# Editing a minibinder against molybdenum cofactor biosynthesis protein B

The target is molybdenum cofactor biosynthesis protein B from Bacilli.

Target sequence: MSRACILTVSDTRDLNTDKSGKLIAERLQHHGVTVMARHVVIDDIVDIQQQFLTFEQLGPDLIITNGGTGIAQRDVTITALTPLLPTMIPGFGEAFRELSFAEIGTRALASKAEAGFNNRNQLCYCLPGSTNACQTALDRLILPEFEHLLFERHK

Starting binder sequence: MTVRQALRKQIKKETLELLEEGSEESNKIIRVLAYLAVAISPLPEDFTVEQFLEAFRKLVEKDPDLRETAEKERFKEIFRKLLKVIVEQREKNQ

Predicted structure:
Amino acid sequence: MSRACILTVSDTRDLNTDKSGKLIAERLQHHGVTVMARHVVIDDIVDIQQQFLTFEQLGPDLIITNGGTGIAQRDVTITALTPLLPTMIPGFGEAFRELSFAEIGTRALASKAEAGFNNRNQLCYCLPGSTNACQTALDRLILPEFEHLLFERHK
Amino acid sequence: MTVRQALRKQIKKETLELLEEGSEESNKIIRVLAYLAVAISPLPEDFTVEQFLEAFRKLVEKDPDLRETAEKERFKEIFRKLLKVIVEQREKNQ
Repeated sequence: MSRACILTVSDTRDLNTDKSGKLIAERLQHHGVTVMARHVVIDDIVDIQQQFLTFEQLGPDLIITNGGTGIAQRDVTITALTPLLPTMIPGFGEAFRELSFAEIGTRALASKAEAGFNNRNQLCYCLPGSTNACQTALDRLILPEFEHLLFERHK
Repeated sequence: MTVRQALRKQIKKETLELLEEGSEESNKIIRVLAYLAVAISPLPEDFTVEQFLEAFRKLVEKDPDLRETAEKERFKEIFRKLLKVIVEQREKNQ
């Protein structure tokens, strides 16, 4: 059974108001994935890195982040995590953008999603903060394929 | 400010400078700094140099890749700045 940690990056939300983190947890649990931990951090590079590495040490198969992937100056999640993800999966971002264009048109330009493996070969997804974006990524991209990606990485 | 706050501020400054470079070597140093920020989290807010060095020693003892990067001169220059911040902040707080 796969195990996951969920990180929400937000200056304004906490665990009680974090709709996107809750949606991610519910979708994972419905798929039979154990959610080991959820946490919310502010949009700060060091806070994001610290919590991501804390999750890394728990030994999950998956770490899923949401928030902080837009084009605003405070959107620093991908910047913070890229040094911690030495093996990126560029096709994930490409697939997410294709689906996002189909749903919201050119507004997809202002939002990013990425995937990769960290130094412990855990599979990491960085998603936008909106519940719609999280739902699309989970239902259409993550849940259908994450087990195969993990299998390919650990082969 | 506490010693922990001062050190985290310096770690952030160094991380931002390294991110501007964007090299694989810079990313390895960022990784050591990120793990160090985790390692100091359980220490008292005004931790001593001795407590800091023990946390760092334990960190690099467990992970050969972190240890390899920590032995590079570029990291040692940064590490000396971190030690200076701790010493100076402890002196201010006395």

All structures and binding changes here come from a computed prediction of each variant's interface, and none is measured.

Round 1. Editing the binder with S26A in helix 2 and E91K in helix 5 leaves the modelled interaction essentially unchanged. Neither position makes a consistent contact with the target before or after, which probably explains the indifference. The starting design stays.

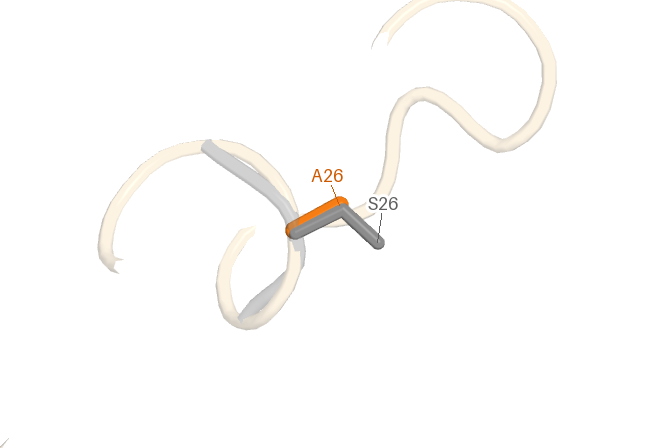
S26A, with no target residue near enough to draw; close-ups show old side chains in gray, new ones in orange and target residues in blue. Here and below, any dashes link polar atoms that lie close in one sampled model; the text goes by what most predictions agree on, which may be fewer bonds.

Round 2. R31I and S41T, both in helix 2, are expected to reduce affinity. R31 hydrogen-bonds to the backbone of target P83 and lies against L84 and N119, whereas the shorter, nonpolar isoleucine only grazes them. T41 gains a hydrogen bond to target Q50, but any benefit seems outweighed, and both edits are dropped.

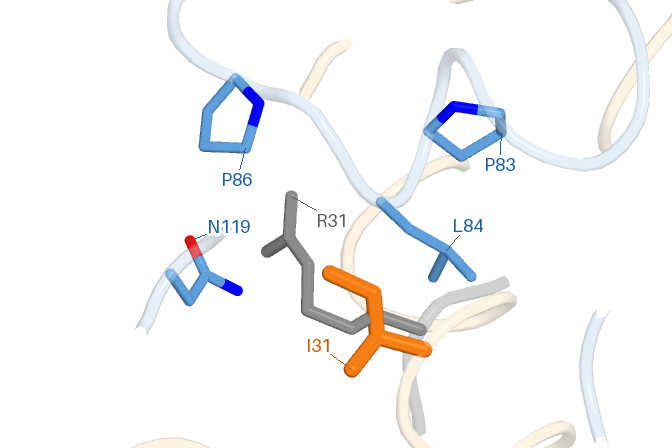
R31I beside target P83, L84, P86 and N119.

Round 3. With T15I in helix 1 and N27W in helix 2, the modelled interaction gets much weaker. Originally, T15 brushes target I45 and Q49, and N27 rests on target P83. The variant cannot be placed reliably, so there are no new contacts to read. Crowding by tryptophan is only a guess, and the pair is discarded.

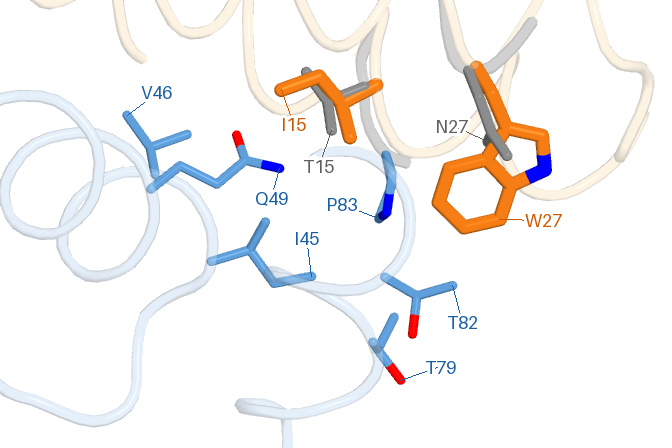
N27W and T15I overlaid on the earlier design's pose, near target I45, Q49, T79 and P83.

Round 4. A34W and Y35D, neighbors in helix 2, are computed to be strongly unfavorable. A34 sits against target Q49, while Y35 covers target L53 and hydrogen-bonds to E56. No dependable binding arrangement emerges for the variant. Tryptophan may not fit where a methyl group did, and aspartate may repel E56, but the effects cannot be separated. Neither edit is kept.

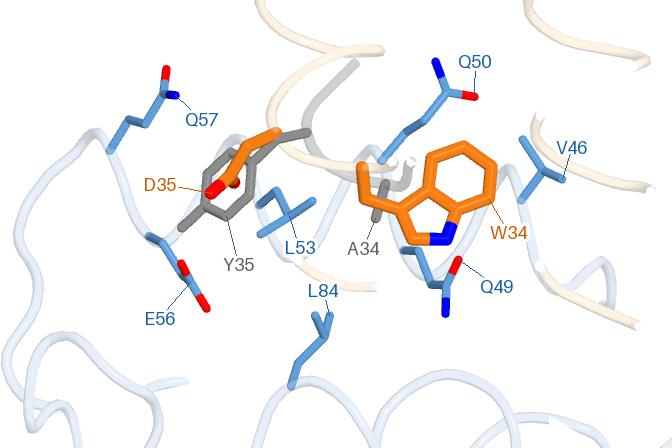
A34W and Y35D with target Q49, L53, E56 and Q57.

Round 5. Putting I30H and R31D into helix 2 greatly weakens the modelled interaction. H30 keeps isoleucine's contact with target P83 and adds a hydrogen bond to Q49, but D31 hardly reaches target P83 and L84 and loses arginine's backbone hydrogen bond. Binder L19, N27 and A34 also lose their packing against target T79, P83 and Q49, respectively, suggesting that the whole patch loosens. The start remains the best design so far.

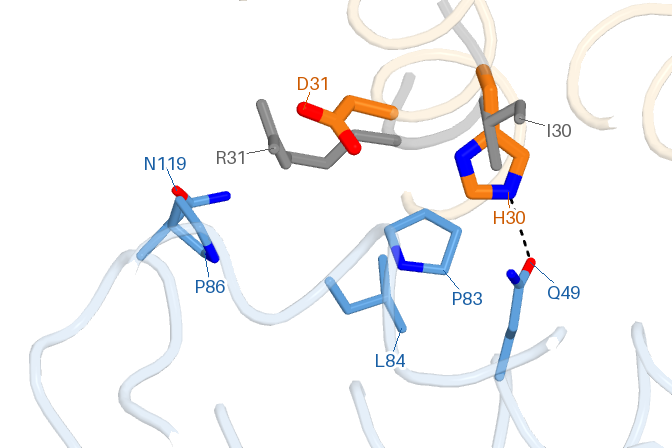
R31D and I30H near target Q49, P83, L84 and N119.

Round 6. L19I in helix 1 and R74L in helix 5 are expected to enhance affinity substantially. I19 touches target T79 and P83 as leucine did, and position 74 has no lasting target contact in either form. The differences lie elsewhere: binder L16 now meets target I45, while R31 gains a salt bridge to target E56 and moves its hydrogen bond from the backbone of P83 to that of L84. Binder V38 loses target L53. The beta-branched isoleucine may reseat the helices, though neither edit is tested alone. Both are carried forward.

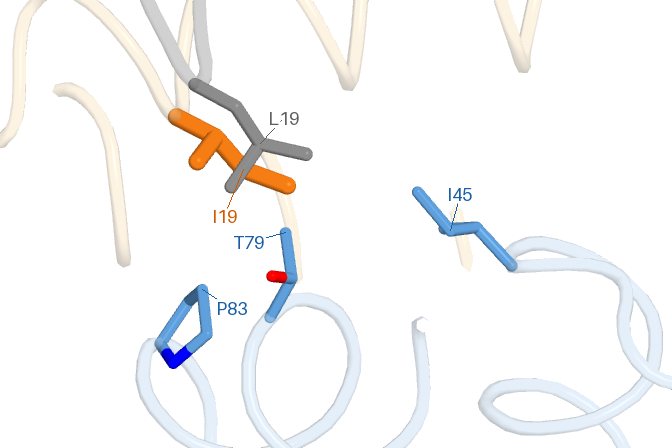
L19I with target I45, T79 and P83.

Round 7. The helix 1 pair R8P and L16I is computed to be far less favorable than the new best design so far. Proline gives up R8's salt bridge to target D47 and hydrogen bond to Q50, and may also distort the helix. I16 only skims target I45, where leucine packed, and R31 loses its bonds to target E56 and the L84 backbone. The pair is rejected.

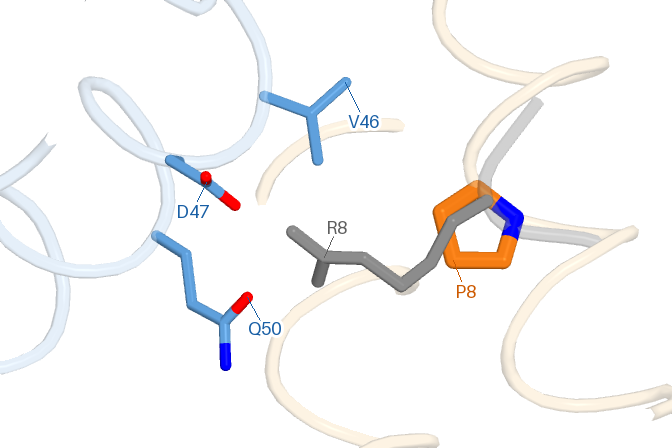
R8P opposite target V46, D47 and Q50.

Round 8. After V38E and S41A in helix 2, the modelled interaction gets weaker. E38 retains valine's packing against target Q50 and adds hydrogen bonds to T54 and Q57, while binder position 41 stays at the fringe of Q50. These contacts do not explain the result, although stripping water from a glutamate could be costly. The edits are set aside.

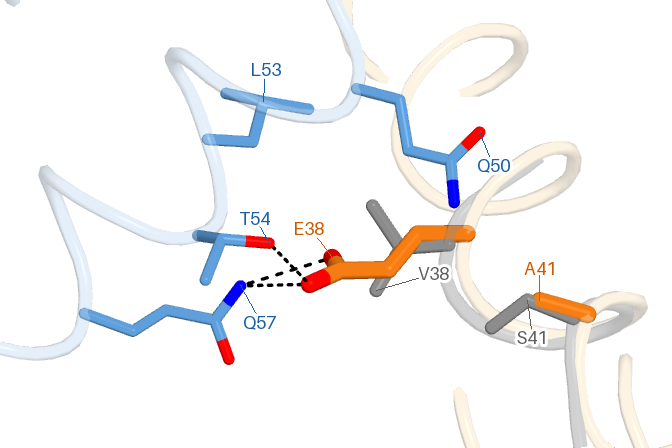
V38E and S41A alongside target Q50, L53, T54 and Q57.

Round 9. N27I and R31L in helix 2 are expected to reduce affinity sharply. I27 still rests on target P83, but L31 makes only glancing contact with target L84 and N119. Leucine cannot supply arginine's salt bridge to target E56 or its hydrogen bonds to N119 and the L84 backbone. That loss is the likelier cause, echoing round 2, and neither edit is retained.

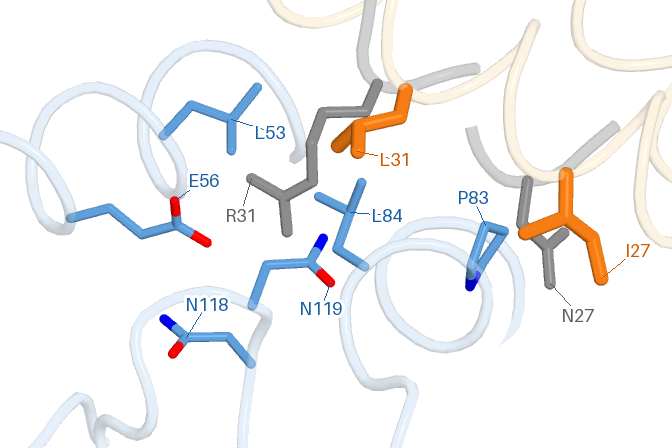
R31L and N27I near target E56, P83, L84 and N119.

Round 10. With A34G and A37V in helix 2, the modelled interaction gets stronger. Glycine gives up alanine's packing against target Q49 and L53, but V37 settles against target V46 and Q50, which A37 scarcely reached. Valine plausibly fills spare room, and glycine may let the helix sit closer, so the credit belongs to the pair. Both join the best design so far.

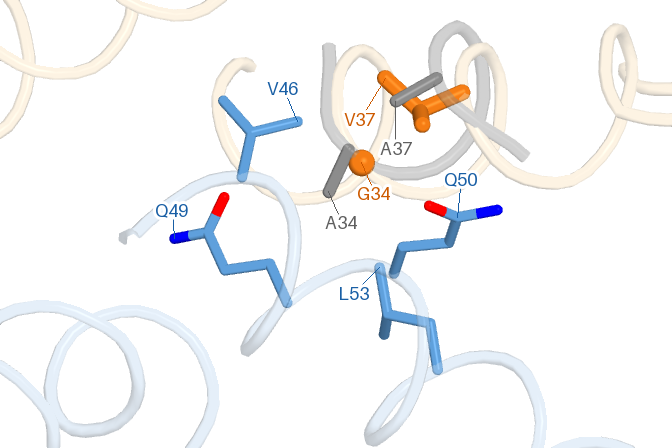
A37V and A34G facing target V46, Q49, Q50 and L53.

Round 11. I30E and Y35F in helix 2 are computed to be highly unfavorable. F35 still lies against target L53 and Q57 but, lacking the hydroxyl, loses tyrosine's hydrogen bonds to E56 and R120. E30 hydrogen-bonds to target Q49 while placing a charge against the nonpolar ring of P83. Binder R31 also leaves target L84 and comes near the similarly charged R120. Any of these changes could contribute, and the pair is dropped.

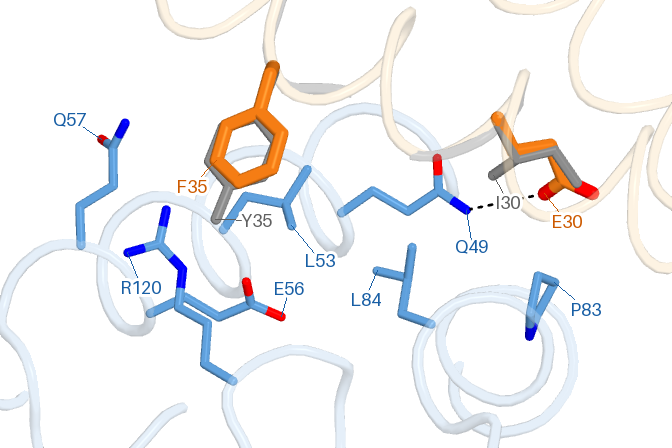
Y35F and I30E with target Q49, L53, E56, P83 and R120.

Round 12. N27F and Y35V make little difference to predicted affinity. F27 takes over asparagine's contact with target P83, and V35 keeps only target L53 among tyrosine's partners. Unless F27 compensates, tyrosine's hydrogen bonds look dispensable, which points toward I30E as the trouble in round 11. The best design so far stands.

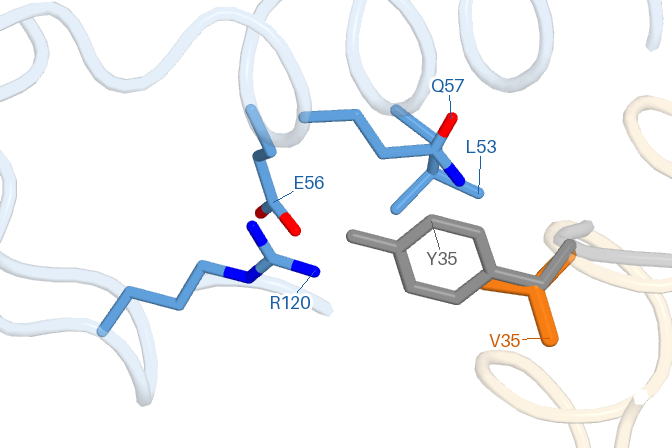
Y35V beside target L53, E56, Q57 and R120.

Round 13. Under I19V and Y35E, the modelled interaction holds about level. The smaller V19 keeps target T79 but loses P83. E35 touches target L53 and hydrogen-bonds to Q57, perhaps offsetting its closeness to negatively charged E56. An acid can apparently be accommodated here, casting more suspicion on A34W in round 4. Neither edit is adopted.

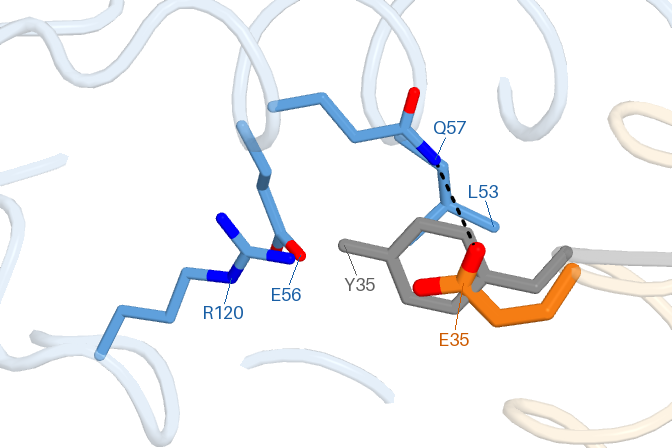
Y35E near target L53, E56, Q57 and R120.

Round 14. R8K and N27D are computed to be roughly neutral. Lysine preserves the salt bridge to target D47, losing the hydrogen bond to Q50 but leaning on V46, and D27 stays against target P83. A long, positive side chain seems sufficient at binder position 8. The edits are not carried forward.

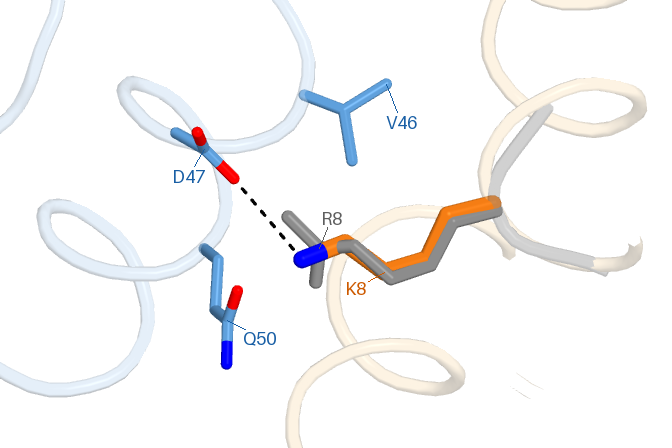
R8K opposite target V46, D47 and Q50.

Round 15. R31Y and Y35Q leave expected affinity about where it was. Y31 lies against target L53, E56, L84 and N119, and a hydrogen bond to E56 replaces the salt bridge. Q35 hydrogen-bonds to target E56 and Q57 but leaves L53, which binder V38 regains. Tyrosine seems to offer the combination of reach and polarity that isoleucine, leucine and aspartate lack at position 31. The best design so far is unchanged.

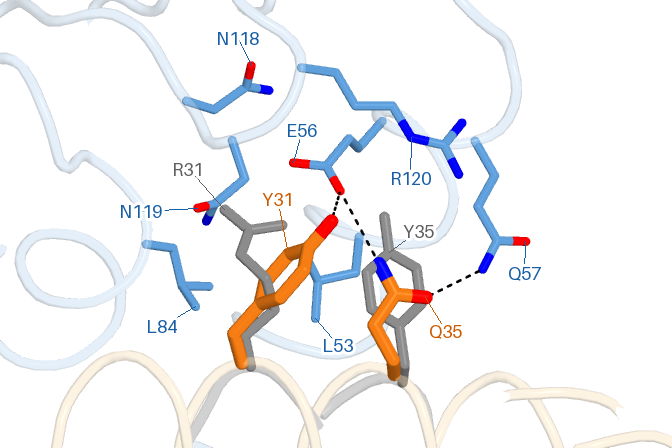
R31Y and Y35Q among target L53, E56, Q57, L84 and N119.

The best design overall comes from round 10. It carries L19I, A34G, A37V and R74L, and its modelled interaction is much stronger than that of the start.

Final binder sequence: MTVRQALRKQIKKETLELIEEGSEESNKIIRVLGYLVVAISPLPEDFTVEQFLEAFRKLVEKDPDLRETAEKELFKEIFRKLLKVIVEQREKNQ

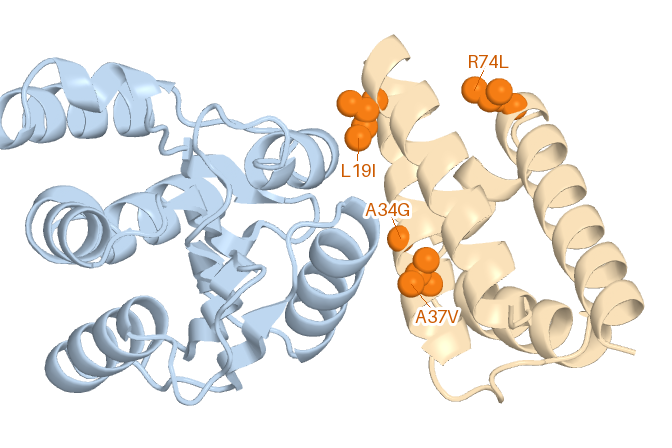
The final complex, with the target pale blue, the binder pale orange and side chains that differ from the start as orange spheres.

The predictions favor a binder whose first two helices combine nonpolar packing with positive charges facing the target's acids, though paired edits make each positional preference an inference. In helix 1, that means arginine or lysine at position 8 for target D47, and the unedited K12 for target D44. Aliphatic side chains at binder positions 16 and 19 cover target I45, T79 and P83.

In helix 2, the predictions favor isoleucine at position 30 against target P83, and a long, hydrogen-bonding arginine or tyrosine at 31 to span target E56, L84 and N119. They also favor a small residue at 34 together with valines at 37 and 38, beside target V46 and Q50. Binder positions 27 and 35 touch the target but accept varied chemistry.

The edits to avoid, on these predictions, are proline at binder position 8, histidine or glutamate at 30, aliphatic residues or aspartate at 31, tryptophan at 27 or 34, and glutamate at 38. An extra hydrogen bond is a poor guide by itself, since the variants that gain one at position 30, 38 or 41 are all predicted to bind more weakly.